Scientist: The target is the Down syndrome cell adhesion molecule-like protein Dscam2, from Paraneoptera.

Target sequence: MCAGASYDSQGPTFTVEPPPRVDLTNEGGAGVECSGRGNPAPRVEWHQGGGLGGLGQGEAGAGVRTVPGVRHLLDNGSLVFPPFQAAAFRQDIHWGVYRCVLSNSVGVVVSRDVAVRAGELPKAQGDMS

Starting minibinder: NKLLELGVSEDLLEQGIYGLRYAKAAILENPEIDKAIFVDNAMLFAREPYLEKGGSEAKLIKLFEELFDFMKKNPDKFTDEFIIAFILFVFSQ

The predicted pose of the binder on its target:
Amino acid sequence: MCAGASYDSQGPTFTVEPPPRVDLTNEGGAGVECSGRGNPAPRVEWHQGGGLGGLGQGEAGAGVRTVPGVRHLLDNGSLVFPPFQAAAFRQDIHWGVYRCVLSNSVGVVVSRDVAVRAGELPKAQGDMS
Amino acid sequence: NKLLELGVSEDLLEQGIYGLRYAKAAILENPEIDKAIFVDNAMLFAREPYLEKGGSEAKLIKLFEELFDFMKKNPDKFTDEFIIAFILFVFSQ
């Protein structure tokens, strides 16, 4: 047996944990990184708050999916909100709380809450004086 | 203190403000945008807090339908000041 080498499974740990807040604009979009290590290599999923947090059944147990042009889950585990037209703004997607979940056969780790907020518009605001 | 009196968090108010700003921009960019899509999106932000205060879902839907019609006819009057006042009005009911 190799001394110091791991043949054992190892639960996930974050390499890059997402920040607690992500501000994006419809003009620029944003990307949110999430990655980790473990043995086996962990799967990266993203989950959205909004329910009481189900018990791993139905909607509460399902990770977010790619919605073309609106929200993309990349193979590297990043969650990307591409630039979007104002008509494509979604209150439940572009203003929400997300969590990154790393899992393998040994265990599961969950990131801090990530508040994603599409706050800025490309158009200058009128000033009312 | 007005937010506290109405039970409206700063985050909820901010969400409503930016959501309605996006709706204004969307209508200006494409006047053929569907009223039902606008109302459905607005309800995602407002429905639960409004119902918790004893509000009627039907009344809330009607308020947003009327807001949509007002915005299309009077885009210059749909200022940030008006948006804030509308949100506070909704939650004062």

All structures and binding effects here are computed, not measured.

The first step changes the binder by D11E, Q15M and L44M. What happens?

Colleague: Predicted binding is weaker, so the starting design remains the current lead. E11 keeps the salt bridge to target R117, and M44 still rests against target Q91 and D92. M15 stays on target W95 and hydrogen-bonds to Q91 through its backbone, since methionine lacks glutamine's amide. With so much preserved, the contacts don't explain the drop.

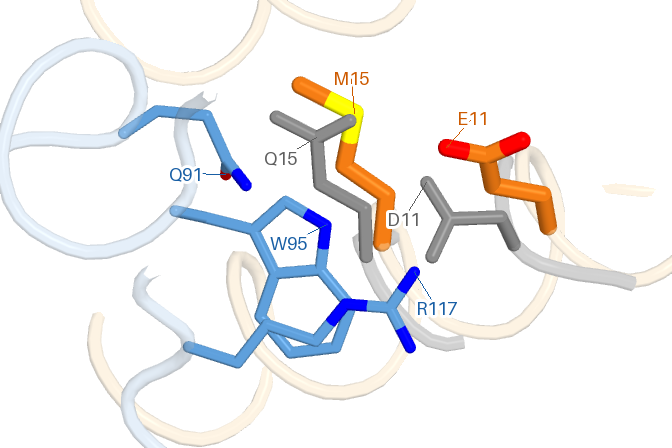
Binder changes Q15M and D11E near target Q91, W95 and R117, with old side chains gray, new ones orange and target residues blue. Only one of the repeated predictions is pictured each time, with dashes for its possible hydrogen bonds; the text counts only contacts that most of the models share.

Scientist: What about D11R, E14A, Y18F and L44F?

Colleague: Predicted binding is much weaker, with no reliable placement of the binder, so only the old contacts can guide us. Binder D11 and E14 both pair with target R117. Reversing one charge and removing the other plausibly turns attraction into repulsion, though the phenylalanines could also contribute.

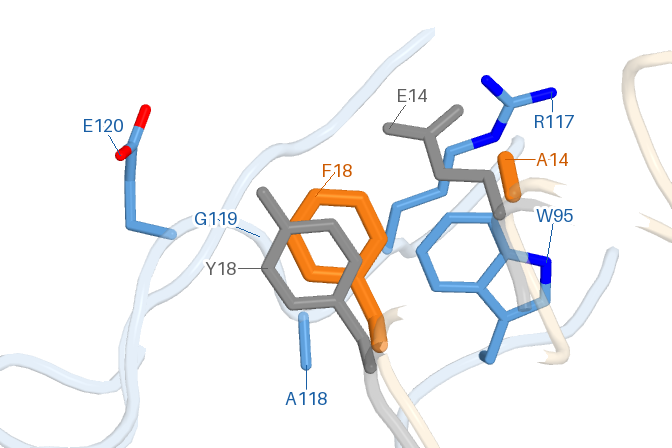
Y18F and E14A beside target W95, R117 and G119.

Scientist: Next come Q15M, G19N, A25M and N41R.

Colleague: They give far weaker predicted binding and no dependable complex. In the lead, N41 on helix 3 hydrogen-bonds to the backbone of target F89 and Q91. Asparagine's short amide suits that job, and a long arginine may overshoot. Binder G19 and A25, which only graze the target, also gain bulk.

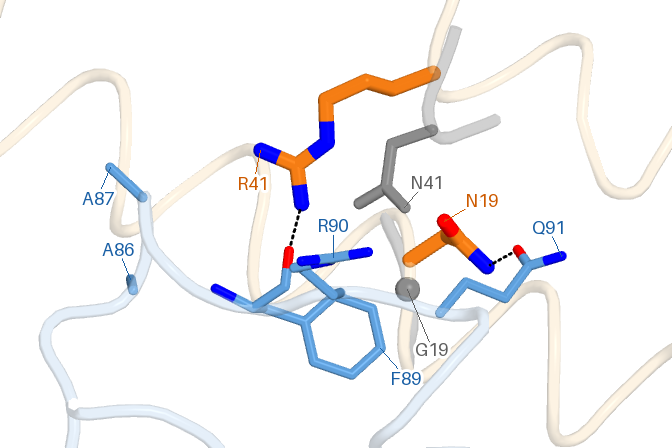
N41R and G19N near target F89, R90 and Q91.

Scientist: And Q15W, G19Q and T79W?

Colleague: Again, predicted binding is much weaker, and the docking is uncertain. Binder Q15 hydrogen-bonds to target Q91 and lies against W95, while G19 sits a helical turn away, close to target F89 and Q91. Enlarging both may crowd that surface. T79, in a binder loop, has no lasting contact to lose.

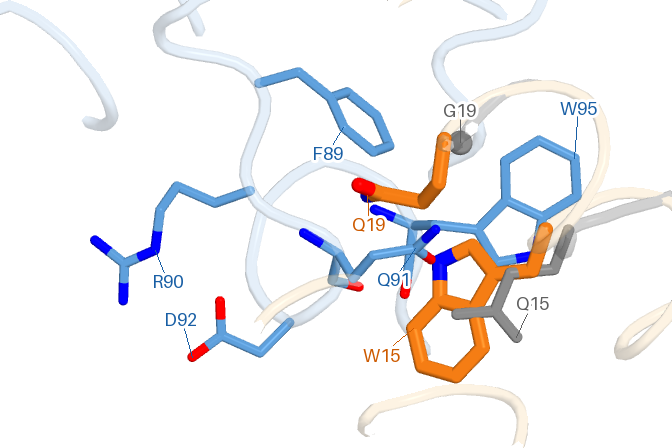
Q15W and G19Q overlaid on the earlier pose, with target F89, Q91 and W95.

Scientist: How does the pair Y22E and A25M fare?

Colleague: Predicted binding becomes far weaker, leaving no trustworthy arrangement. Binder Y22, on helix 2, nestles among target N26, F84, A86, F89, A118 and L121 and hydrogen-bonds to the E120 backbone. A charged glutamate is a poor substitute for a ring in such nonpolar surroundings, although A25M's share is unknown.

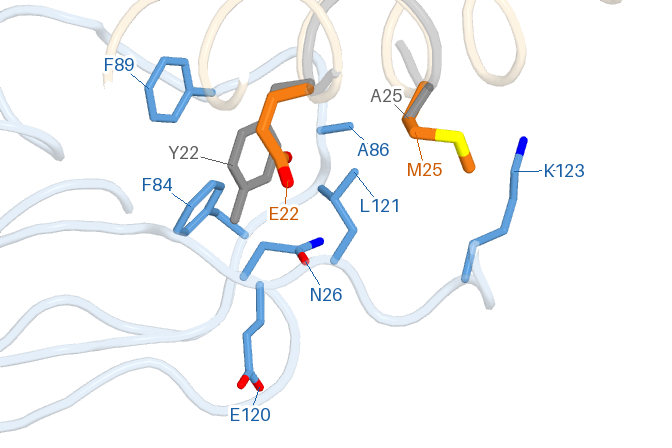
Y22E and A25M overlaid on the earlier pose, near target F84, A86, F89 and L121.

Scientist: What follows from Q15N, G19A, R21M and F45Y?

Colleague: Much weaker predicted binding, with the binder's position unresolved. The shorter N15 might not reach target Q91, and even alanine could be a squeeze at binder position 19. In the lead, binder R21 skims target L121 and F45 leans on Q91. No single change can be blamed.

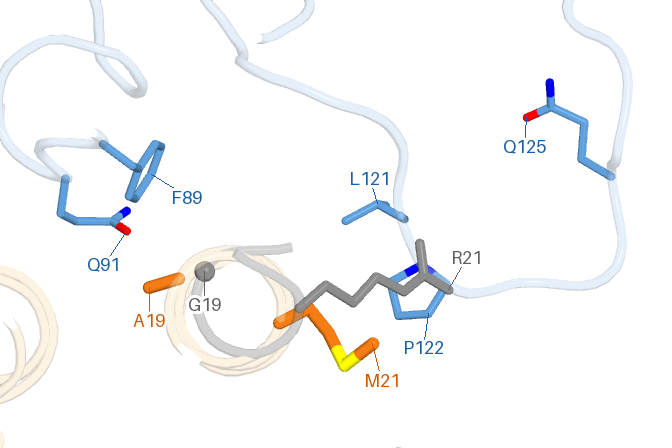
R21M and G19A near target F89, Q91 and L121.

Scientist: Suppose the changes are G19E, E29F, N41D and D80E.

Colleague: Predicted binding is far weaker, and no convincing complex emerges. Aspartate has the shape of binder N41 but cannot donate a side-chain hydrogen bond to the target backbone. G19E adds another negative charge by the same target loop. Binder E29 only brushes target Q85 and A86, and D80 has no regular partner.

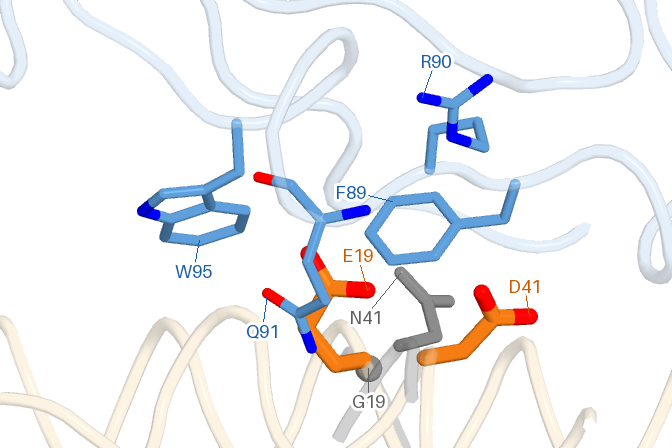
N41D and G19E overlaid on the earlier pose, beside target F89, R90 and Q91.

Scientist: What do R21E, Y22T, L28Q and L44V do?

Colleague: They make predicted binding much weaker, without a credible docking. My main suspect is Y22T, because threonine is too small to span target F84, F89 and A118 as tyrosine does. The others alter a glancing contact with target L121, a position without a consistent contact, and the side chain against target Q91 and D92.

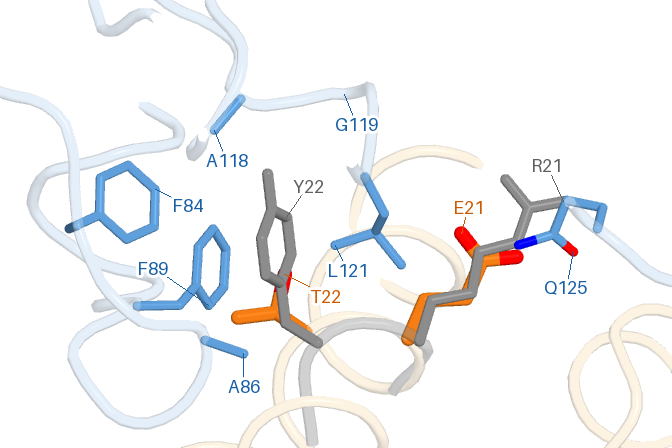
Y22T and R21E overlaid on the earlier pose, with target F84, F89, A118 and L121.

Scientist: Then E14R, Y18W and Y22A?

Colleague: For these, predicted binding is far weaker and the placement unreliable. Alanine removes the ring at binder position 22, arginine puts a positive charge where E14 pairs with target R117, and tryptophan needs more room than Y18 beside target W95 and G119. Any could matter. The starting design is still the lead.

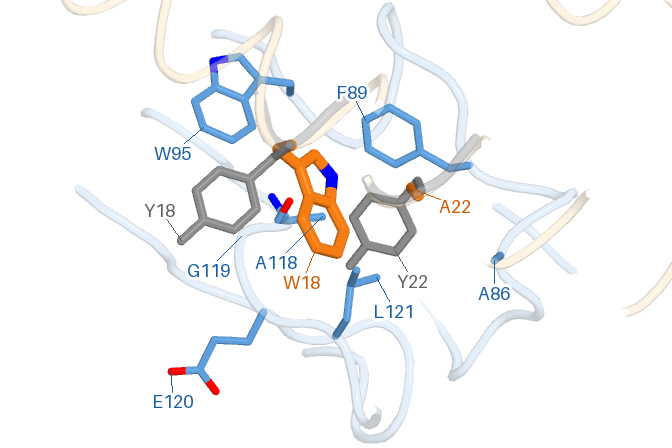
Y22A and Y18W overlaid on the earlier pose, near target F89, W95 and G119.

Scientist: How about E14N with Y50R?

Colleague: Predicted binding is stronger, and this becomes the current lead. N14 gives up the salt bridge to target R117 but stays against W95. Binder D11 keeps its own bridge and gains a hydrogen bond to W95, so one acid facing R117 seems sufficient. Binder position 50 makes no sustained contact before or after, but its change could still contribute.

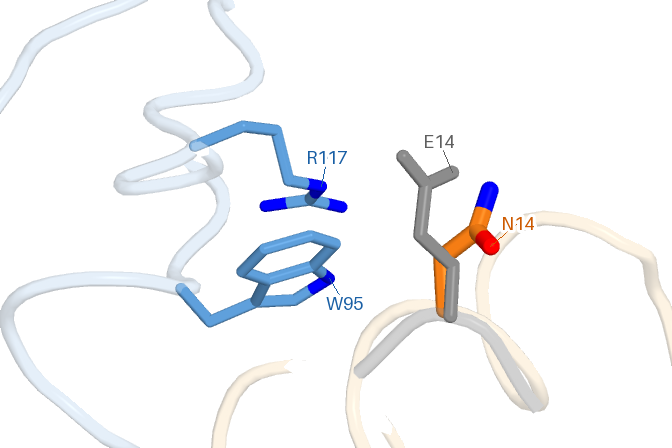
E14N beside target W95 and R117.

Scientist: On that lead, what do D11N, Y22F, E29R and L44I give?

Colleague: Much weaker predicted binding, with no settled complex. D11N neutralizes the remaining acid paired with target R117. Y22F keeps the ring but drops the hydroxyl, which makes no hydrogen bond to the target in this lead. Binder position 29 reverses charge near target A86, and position 44 changes shape beside D92. The lost bridge is a reasonable but unproven cause.

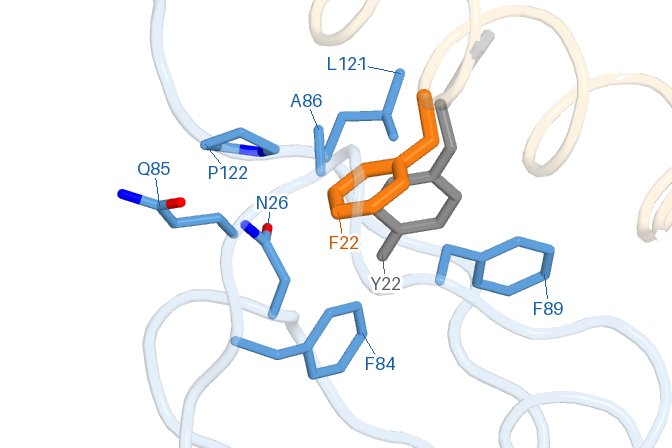
Y22F overlaid on the earlier pose, among target N26, F84, A86 and F89.

Scientist: The next step combines Y18M, L44V, F45Y and A58E.

Colleague: Predicted binding comes out stronger, so all four carry forward. Flexible M18 still lies against target W95 and G119, though without tyrosine's hydrogen bond to the G119 backbone. The smaller V44 touches target Q91 as well as D92, Y45 stays on Q91, and E58 has no persistent contact.

Elsewhere, binder Y22 gains a hydrogen bond to the target N26 backbone, D11 trades its hydrogen bond to W95 for packing, and Q15 now bonds to Q91 through its backbone. The gain may reflect this resettling. L44V and F45Y both appear in earlier, weaker combinations, so a group's outcome doesn't judge each member.

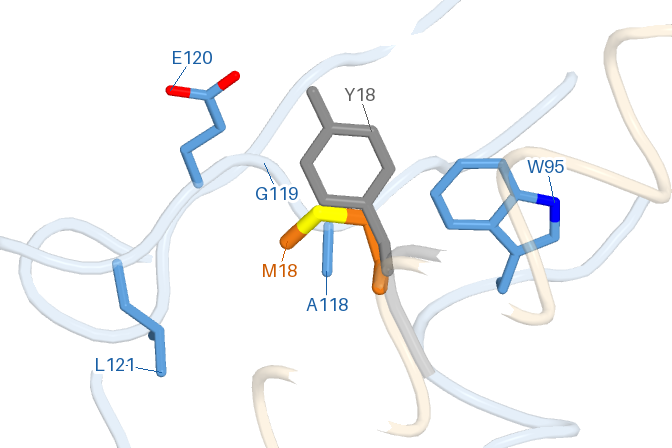
Y18M near target W95, G119 and E120.

Scientist: What happens with D11S and Y45H?

Colleague: Predicted binding is far weaker, and the binder has no clear position. Serine cannot replace D11's salt bridge to target R117, and histidine offers a smaller, more polar ring against target Q91. Every variant so far that removes the acid at binder position 11 suffers badly, though always with other changes present.

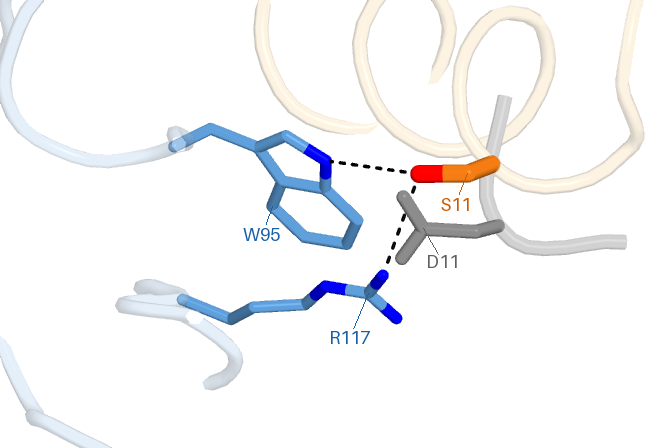
D11S beside target W95 and R117.

Scientist: And M18Y, R21F and V44I?

Colleague: Together they yield much weaker predicted binding and a doubtful docking. Earlier leads accommodate Y18 against target W95 and G119, so its return is an incomplete explanation. A rigid F21 might crowd target L121, or I44 might fit poorly at Q91 and D92. The old contacts don't settle it.

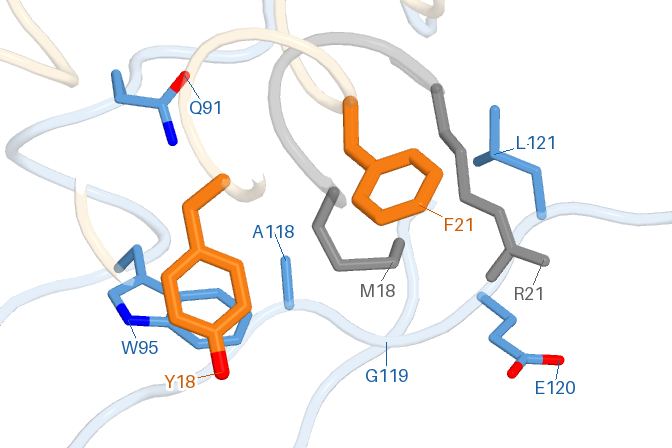
M18Y and R21F overlaid on the earlier pose, with target W95, G119 and L121.

Scientist: What is the effect of Q15R and G19T?

Colleague: Predicted binding is much weaker, although there is a complex to inspect. R15 lies against target Q91 and W95, but the backbone hydrogen bond to Q91 is gone. T19, like glycine, only grazes target F89 and Q91. Binder N41 loses its packing with Q91, E29 loses a hydrogen bond to the target A86 backbone, and D11 swaps packing on W95 for a hydrogen bond. The larger side chains may be nudging the helices out of position.

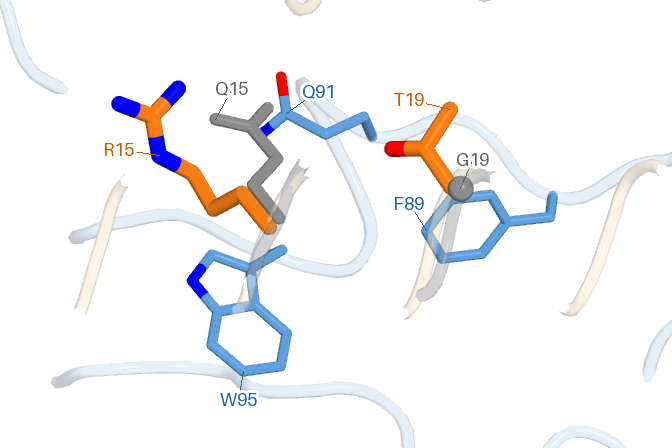
Q15R and G19T near target F89, Q91 and W95, with the earlier binder overlaid on the new pose.

Scientist: What about R21M, K24L and I37P?

Colleague: They make predicted binding stronger and give a new lead. Where R21 only skims target L121, M21 settles against it, a sensible pairing of nonpolar side chains. Meanwhile, binder Y22 loses its L121 contact and E29 its hydrogen bond to the target A86 backbone. Positions 24 and 37 hold no regular target contact either way, but could influence the binder's fold, so the credit stays with the group.

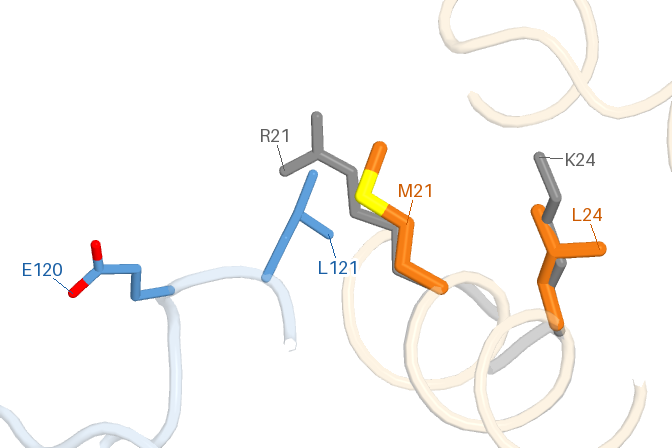
R21M and K24L near target E120 and L121.

Scientist: Which design is best overall?

Colleague: That one, with far stronger predicted binding than the start and a confidently modeled interface. It carries E14N, Y18M, R21M, K24L, I37P, L44V, F45Y, Y50R and A58E.

Final sequence: NKLLELGVSEDLLNQGIMGLMYALAAILENPEIDKAPFVDNAMVYAREPRLEKGGSEEKLIKLFEELFDFMKKNPDKFTDEFIIAFILFVFSQ

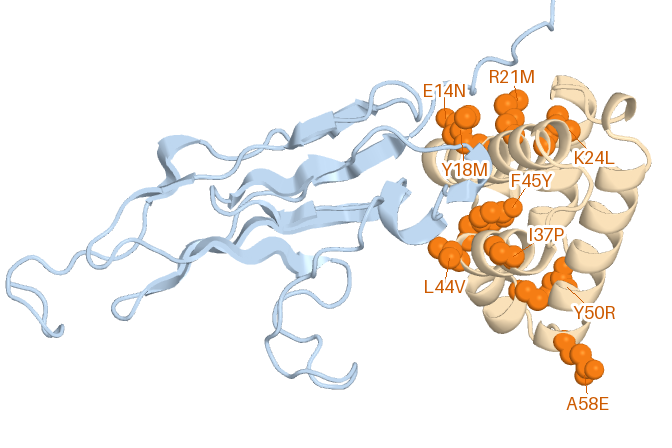
The final complex, with the target pale blue, the binder pale orange and side chains that differ from the start as orange spheres.

Scientist: So what does this target want from a binder?

Colleague: On helix 2, the predictions favor Y22, with its ring against target F84, A86, F89 and A118 and hydrogen bonds to the N26 and E120 backbones. They favor aspartate at binder position 11 for target R117, neutral N14, Q15 and M18 around target W95, and methionine at 21 for target L121. Binder positions 19, 25 and 26 stay small in every lead.

On helix 3, they favor N41 for hydrogen bonds to the backbone of target F89 and Q91, compact V44 against Q91 and D92, and an aromatic ring at 45 against Q91.

Since every step combines changes, the warnings are inferences. The predictions argue against losing the acid at binder position 11, placing positive charge opposite target R117, replacing binder Y22 or N41, and adding bulk at binder positions 15 and 19.